User: A glutamate on one of the target's helices sits beside a stretch of strand, and the starting nanobody covers both. The target is a glutaredoxin from Georgenia.

Target: MSTSPARVTVVTAPGCPFYAGVVNTLDKLAERHDLTVIEVLAQTPEGMVLVDEFRPAMMPLVLVDGVYFSEGVLPAERLEQRLAETRSA

Starting nanobody: QVQLQESGGGLVQAGGSLRLSCAVSGISIYDAYMYWYRQAPGKQRELVAIILDGGTTIYADSAKGRFTISRDNTKNTVYLQMDNLKPEDTAVYYCNAKISLRDYWGQGTQVTVSS

A model of the two together, with the target as the first chain:
């Protein structure tokens, strides 16, 4: 079990309609949870690697600690439950 | 607070090797995306290599097969091993960290490859 911040990666594209909602959700969750957020554009070298690996059908792609979590609308309650389960320490 | 300090640059003959180091304080390199960039006089800064928070590595075409990015768990340090150096590799090399919506930059280290 890790005591470090949860690492949240957001892969997005210009003009993605769900992006603002994802960011707002993460901002609110960061008020209650220890998070670090890395934003990645899909057309960057790092973005293309992540898209090739996870093959999302829609953006944003959200990873938690390097593991696929969601795409499109970020399910806030599900993410908060995941964060609570992994933060025992 | 967060500091990145590059070292290991210098003068080397074509075909030679150098290892650059980027010592990081104030954050864990395992929580960040770590980059090496370079900038030659009169040119735009260009990407050389990336190591993601999970350890996946990515290289620019100019670096593939010759340069290796790595990191050391005990020293919170990122490395760039540069082999088979060419005069075209002459540049100031910069370490960069992306974490928490911020970019942190080192001051750079000069690499000069003579023909």
């Amino acid at each position: 079990m890790s005591t470090s911040p949860a690492r949240v990666t957001v892969v997005t594209a210009p003009g993605c309609p769900f992006y603002a909602g994802v960011v707002n959700t993460l901002d609110k969750l960061a008020e209650r949870h220890d998070l670090t957020v890395i934003e990645v554009l899909a057309q960057t070298p790092e973005g293309m690697v992540l898209v090739d690996e996870f093959r999302p059908a829609m953006m944003p792609l959200v990873l938690v600690d390097g593991v696929y979590f969601s795409e499109g609308v970020l399910p806030a309650e599900r993410l908060e439950q995941r964060l609570a389960e992994t933060r025992s320490a | 607070q967060v500091q990145l300090q590059e070292s290991g640059g210098g003068l080397v003959q074509a075909g030679g090797s150098l290892r650059l180091s980027c010592a990081v304080s104030g954050i864990s390199i395992y929580d960040a995306y770590m980059y090496w960039y370079r900038q030659a006089p009169g040119k735009q800064r260009e990407l050389v290599a990336i190591i993601l928070d999970g350890g996946t590595t990515i290289y620019a075409d100019s670096a593939k097969g010759r340069f290796t990015i790595s990191r050391d768990n005990t020293k919170n340090t990122v490395y760039l091993q540069m082999d088979n150096l060419k005069p075209e590799d002459t540049a100031v090399y910069y370490c960069n960290a992306k974490i928490s919506l911020r970019d942190y930059w080192g001051q750079g280290t000069q690499v000069t490859v003579s023909s």

How do they meet?

Expert: All structures and outcomes here are computed, not measured in an experiment. Numbering runs sequentially along each chain, with no antibody scheme. The glutamate is target E46, surrounded by binder Y33, Y35 and I50. Binder D53 pairs with target R7, while CDR3 makes backbone hydrogen bonds to target V37.

User: The first trial is D31→W + D53→Q. What happens?

Expert: The predicted effect is strongly negative. Both aspartates lie against target R7, and D53 forms a salt bridge with it. The variant has no reliable placement, plausibly because two negative charges vanish beside the arginine.

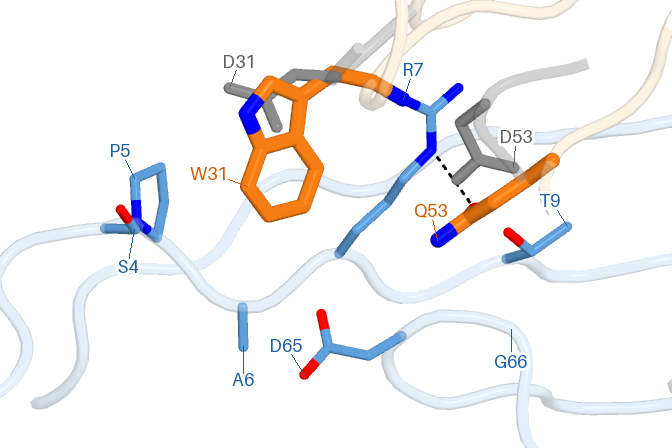
D31→W + D53→Q near target R7, with old side chains gray, new ones orange and target residues blue. These views use one predicted model apiece and draw its polar contacts as dashes; only those that persist from model to model count as bonds in the text.

User: What about I50→P + L52→E in CDR2?

Expert: Strongly negative in the prediction, with no dependable pose. I50 rests against target E46, which L52 grazes. Proline may distort the binder's strand, and the new glutamate may repel E46.

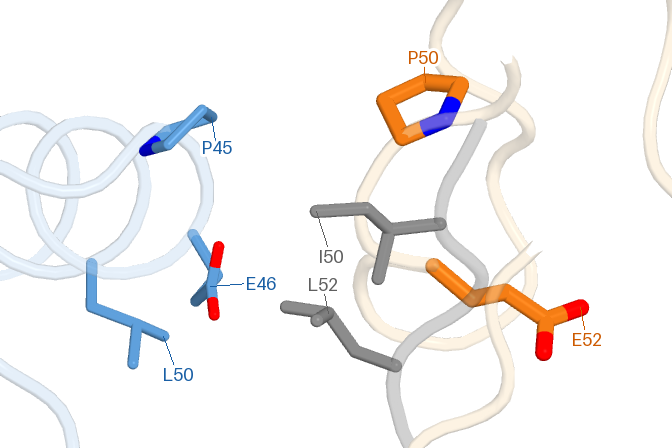
I50→P + L52→E, overlaid on the earlier pose, near target P45, E46 and L50.

User: And D53→Y + I58→W?

Expert: The predicted effect is sharply negative, and the binder finds no clear position. Tyrosine cannot keep the salt bridge to target R7, and tryptophan may be too bulky where I58 covers target P45, E46 and V49.

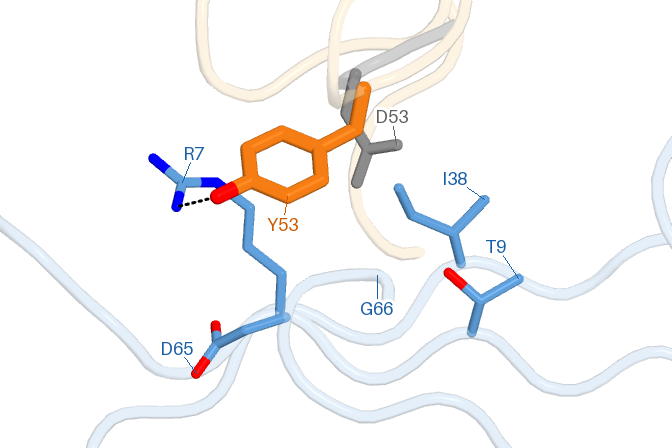
D53→Y near target R7, T9 and I38.

User: How does A32→M + I50→L fare?

Expert: It has a large negative predicted effect, leaving the pose uncertain. A32 only brushes target I38, and I50 leans on target E46. Methionine adds bulk and leucine moves a branch point, so either could spoil the fit.

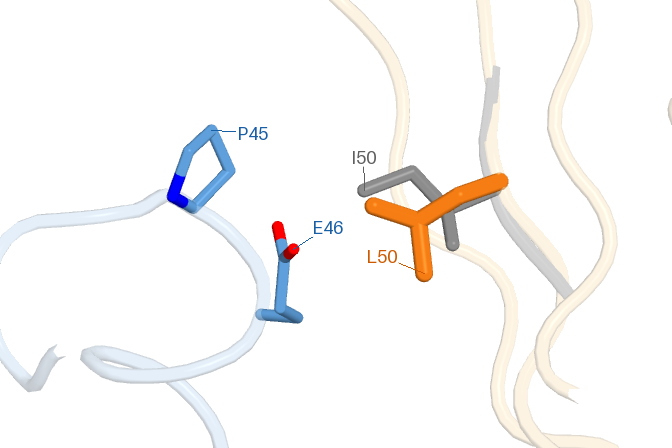
I50→L, overlaid on the earlier pose, beside target P45 and E46.

User: Next is T56→R + I58→L.

Expert: The predicted effect is heavily negative, with no trustworthy complex. T56 hardly reaches target V49, whereas I58 sits on that helix. Isoleucine's shape may matter, though the long, charged arginine could equally be responsible.

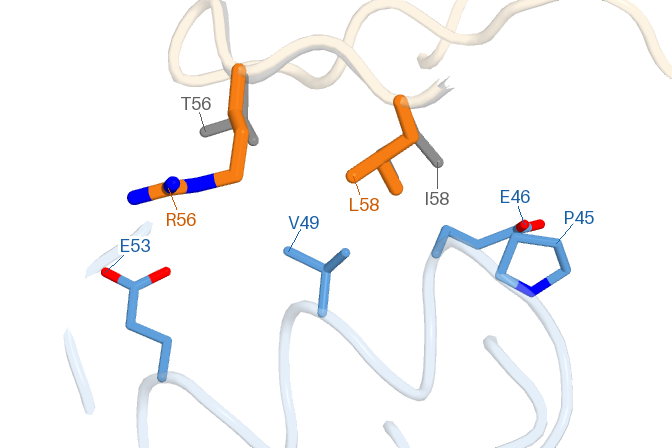
T56→R + I58→L, overlaid on the earlier pose, near target P45, E46 and V49.

User: What does Y33→F + I99→H do?

Expert: Its predicted effect is positive, and this becomes the current lead. F33 keeps tyrosine's contacts with target I38, V40 and E46, and H99 stays against target T36. Binder K98 gains a salt bridge to E46, and binder S100 now meets T36. Dropping the hydroxyl may suit this partly hydrophobic patch, but neither edit is tested alone.

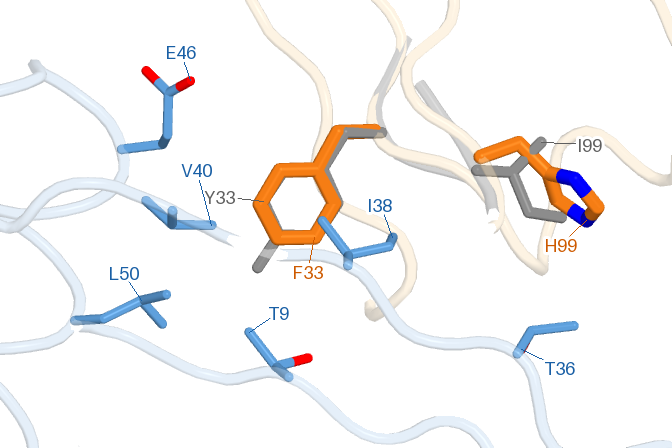
Y33→F + I99→H near target T36, I38, V40 and E46.

User: On that lead, what about D31→S + D53→S?

Expert: The prediction shows a strongly negative effect. S31 touches target T36, and S53 trades the salt bridge for a backbone hydrogen bond to target R7. Binder Y30 gains contact with target S4 and R7, while binder S100 loses T36. These new contacts apparently cannot make up for the charge pair.

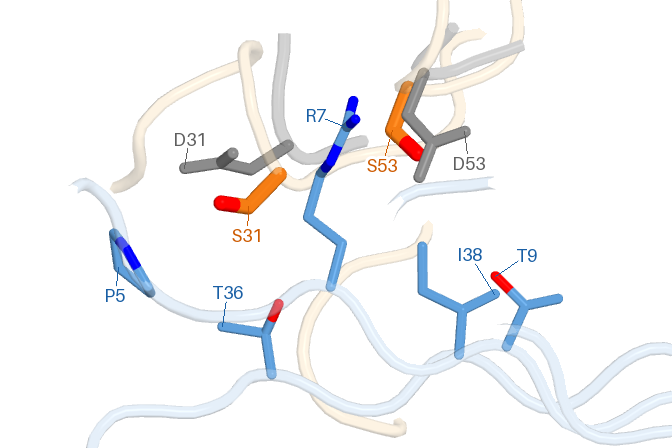
D31→S + D53→S near target R7 and T36.

User: And S100→N + D103→E in CDR3?

Expert: Here the predicted effect is positive, so both edits carry forward. N100 keeps serine's contact with target T36 and its backbone bond to target V37, and adds a hydrogen bond to V37's backbone. That may secure the loop, though E103, with no steady target contact before or after the edit, could contribute indirectly. Binder Y30 and D31 gain contact with target R7 and T36 respectively, while binder K98 leaves target I38.

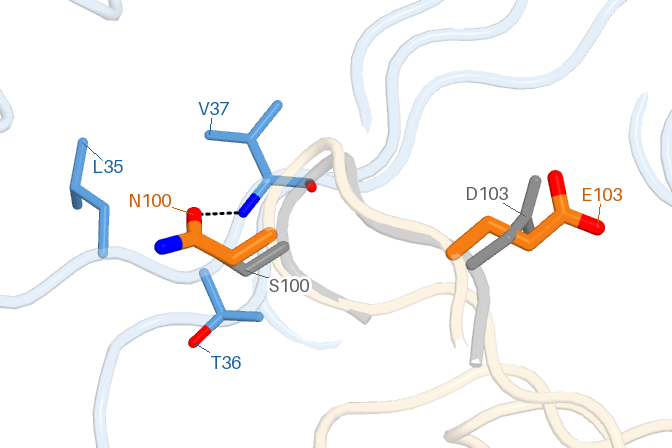
S100→N + D103→E, with target L35, T36 and V37.

User: What comes of F33→Y + L101→K?

Expert: A strongly negative predicted effect, without a settled pose. The hydroxyl returns beside target I38 and V40, and lysine replaces a leucine lying against target V37 and E39. Since the starting design tolerates Y33, the lysine is the likelier cause.

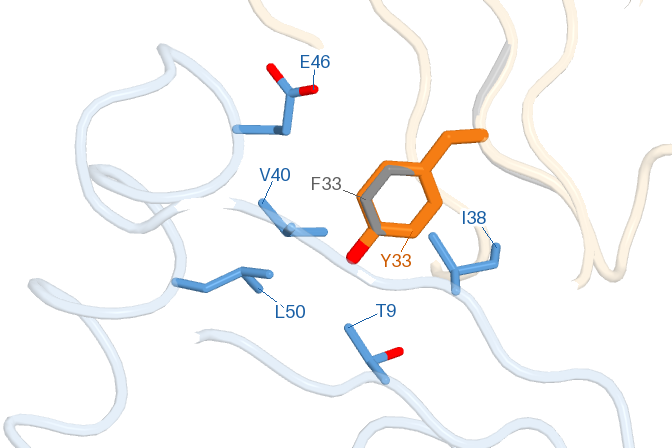
F33→Y, overlaid on the earlier pose, near target I38, V40 and E46.

User: How about L52→Y + L101→I?

Expert: The predicted effect is deeply negative, and no convincing pose emerges. Tyrosine may crowd target E46 and L50, which L52 only skims. Isoleucine branches nearer the backbone and might disturb L101's bond to target V37.

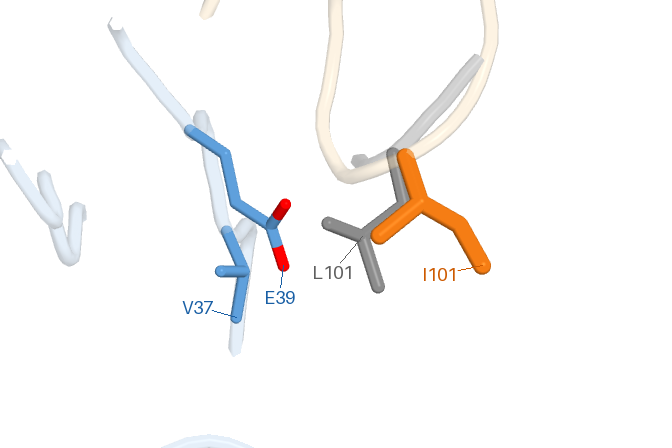
L101→I, overlaid on the earlier pose, beside target V37 and E39.

User: Then G54→Y + N100→Y?

Expert: Strongly negative again as a predicted effect, with placement unresolved. Tyrosine lacks the amide with which N100 probably grips target V37's backbone, and a ring replacing G54 may not fit near target R7.

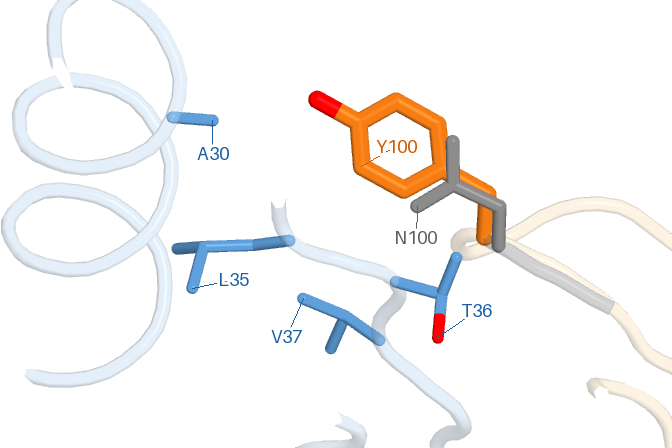
N100→Y near target L35, T36 and V37.

User: What follows from D53→F + L101→G?

Expert: The predicted effect is large and negative, and no firm pose remains. Phenylalanine offers target R7 no opposite charge. Glycine removes the side chain covering target V37 and E39 and may loosen the loop.

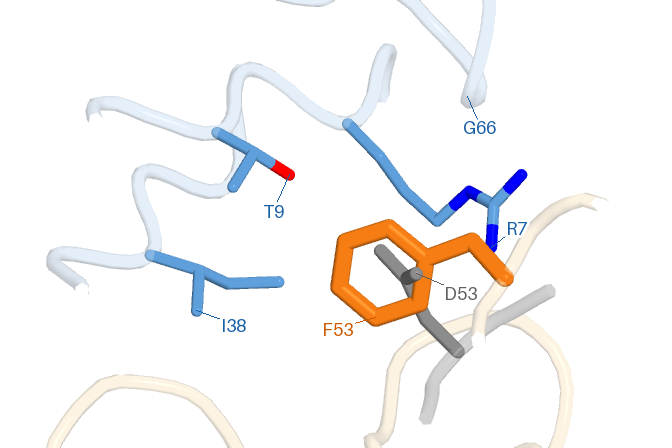
D53→F near target R7, T9 and I38.

User: And F33→Y + K98→H?

Expert: This pair's predicted effect is strongly negative, with no credible docking. Histidine is shorter than lysine and mostly neutral, so it probably forfeits the salt bridge to target E46. The restored hydroxyl near target I38 and V40 may add to the cost.

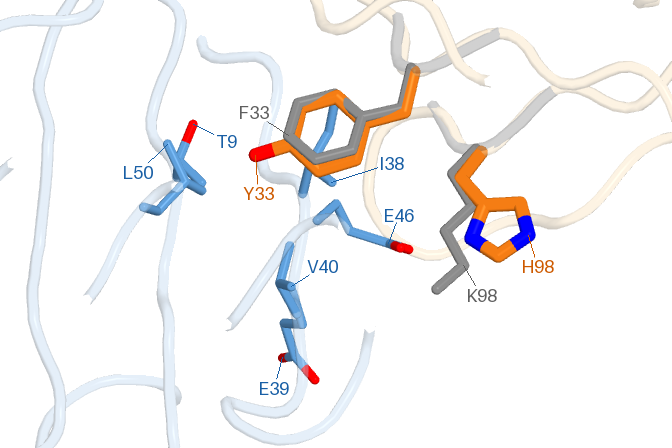
F33→Y + K98→H, overlaid on the earlier pose, near target I38, V40 and E46.

User: What about D31→W + I58→Y?

Expert: For these, the predicted effect is steeply negative and the pose unreliable. D31 touches target T36 in the current lead, and I58 covers target P45, E46 and V49. Either ring may need more room than the surface allows.

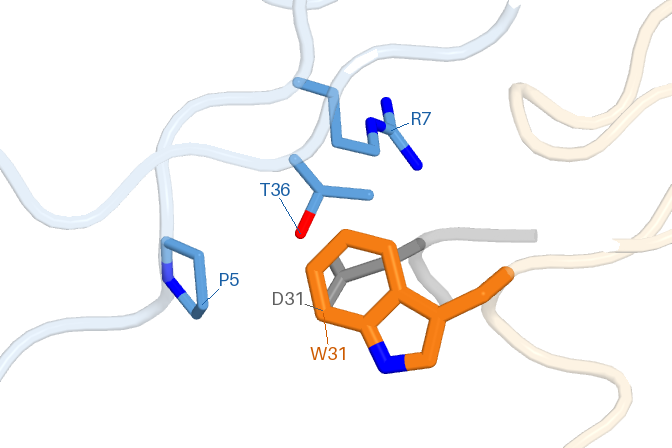
D31→W near target P5, R7 and T36.

User: How does D53→I + L101→D turn out?

Expert: It is predicted to have a strongly negative effect, with no well-defined complex. The salt bridge to target R7 is removed, and aspartate brings a like charge toward target E39, where leucine offered a nonpolar surface.

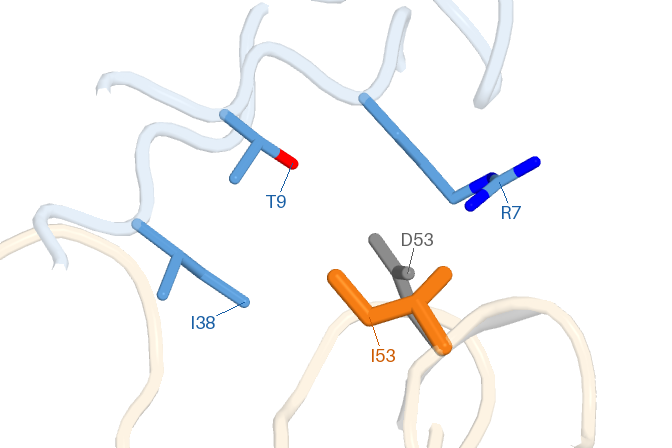
D53→I, overlaid on the earlier pose, near target R7, T9 and I38.

User: And Y30→R + G54→T?

Expert: The predicted effect is positive, making this the current lead. Y30's contact with target R7 gives way to an arginine near that like charge, and T54 lightly touches target R7 and G66. Binder D31 shifts from target T36 to R7, and binder H99 eases off T36. These contacts do not explain the gain.

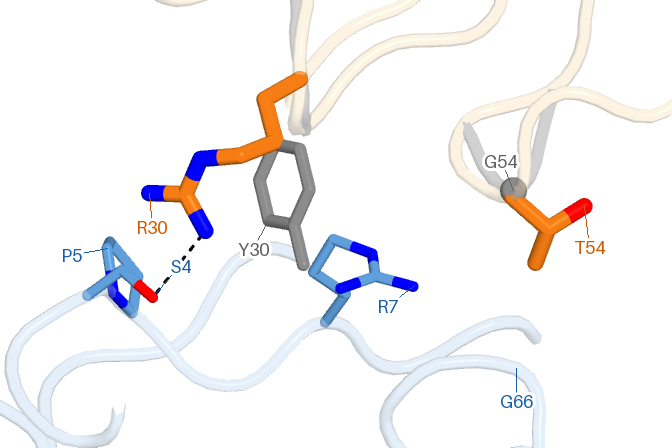
Y30→R + G54→T near target P5, R7 and G66.

User: What does Y35→H + H99→Q do to that design?

Expert: The effect is strongly negative in the prediction, and the pose becomes doubtful. Y35 lies against target E46 and hydrogen-bonds to it, which the shorter histidine may not manage. H99 only grazes target T36 and V37, making its edit the less obvious suspect.

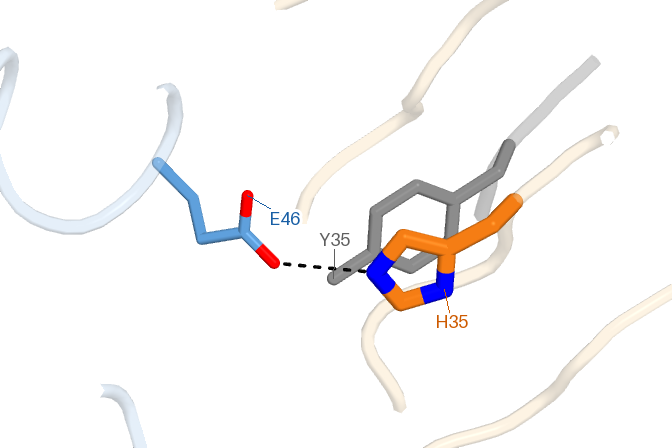
Y35→H beside target E46.

User: And D31→P + Y35→K?

Expert: The predicted effect is strongly negative. P31 keeps contact with target R7 and adds target T36, while binder K98 regains target I38. K35 replaces tyrosine's packing and hydrogen bond with a salt bridge to target E46. The ring may be worth more than another charge pair, or proline may strain CDR1.

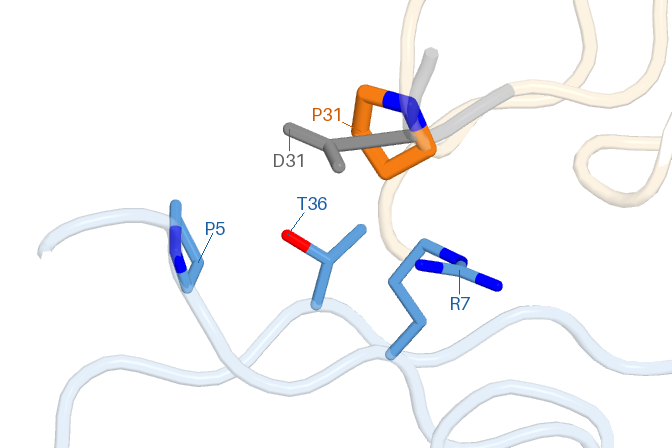
D31→P near target P5, R7 and T36.

User: Which design is best overall?

Expert: The one carrying Y30→R + Y33→F + G54→T + I99→H + S100→N + D103→E. Relative to the start, the predicted effect is strongly positive, and the interface is modelled with confidence.

Final nanobody: QVQLQESGGGLVQAGGSLRLSCAVSGISIRDAFMYWYRQAPGKQRELVAIILDTGTTIYADSAKGRFTISRDNTKNTVYLQMDNLKPEDTAVYYCNAKHNLREYWGQGTQVTVSS

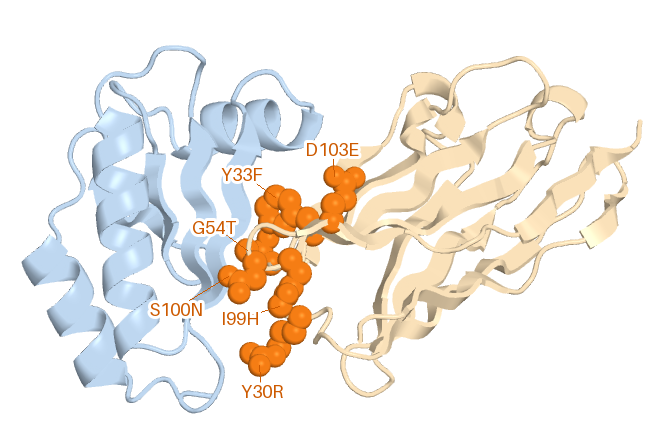
The whole final complex, target pale blue and binder pale orange, with side chains that differ from the start as orange spheres.

User: What does this target want from a binder?

Expert: The predictions favor surrounding target E46 with a hydrogen-bonding ring at binder Y35, a positive charge at K98 and aliphatic packing from I50. They favor binder F33 over target I38 and V40, and binder I58 over target P45 and V49, with framework L47 also touching P45. Target R7 is best served by a negative charge at binder D53. Along target V37, they favor backbone pairing through CDR3, with a small amide at binder N100 and leucine at L101.

They disfavor losing the charge at binder D53, adding bulky rings at D31 or I58, and replacing Y35, I50 or L101, where even similar residues appear only in designs that fare much worse. Because every trial pairs two edits, each single-position preference remains an inference.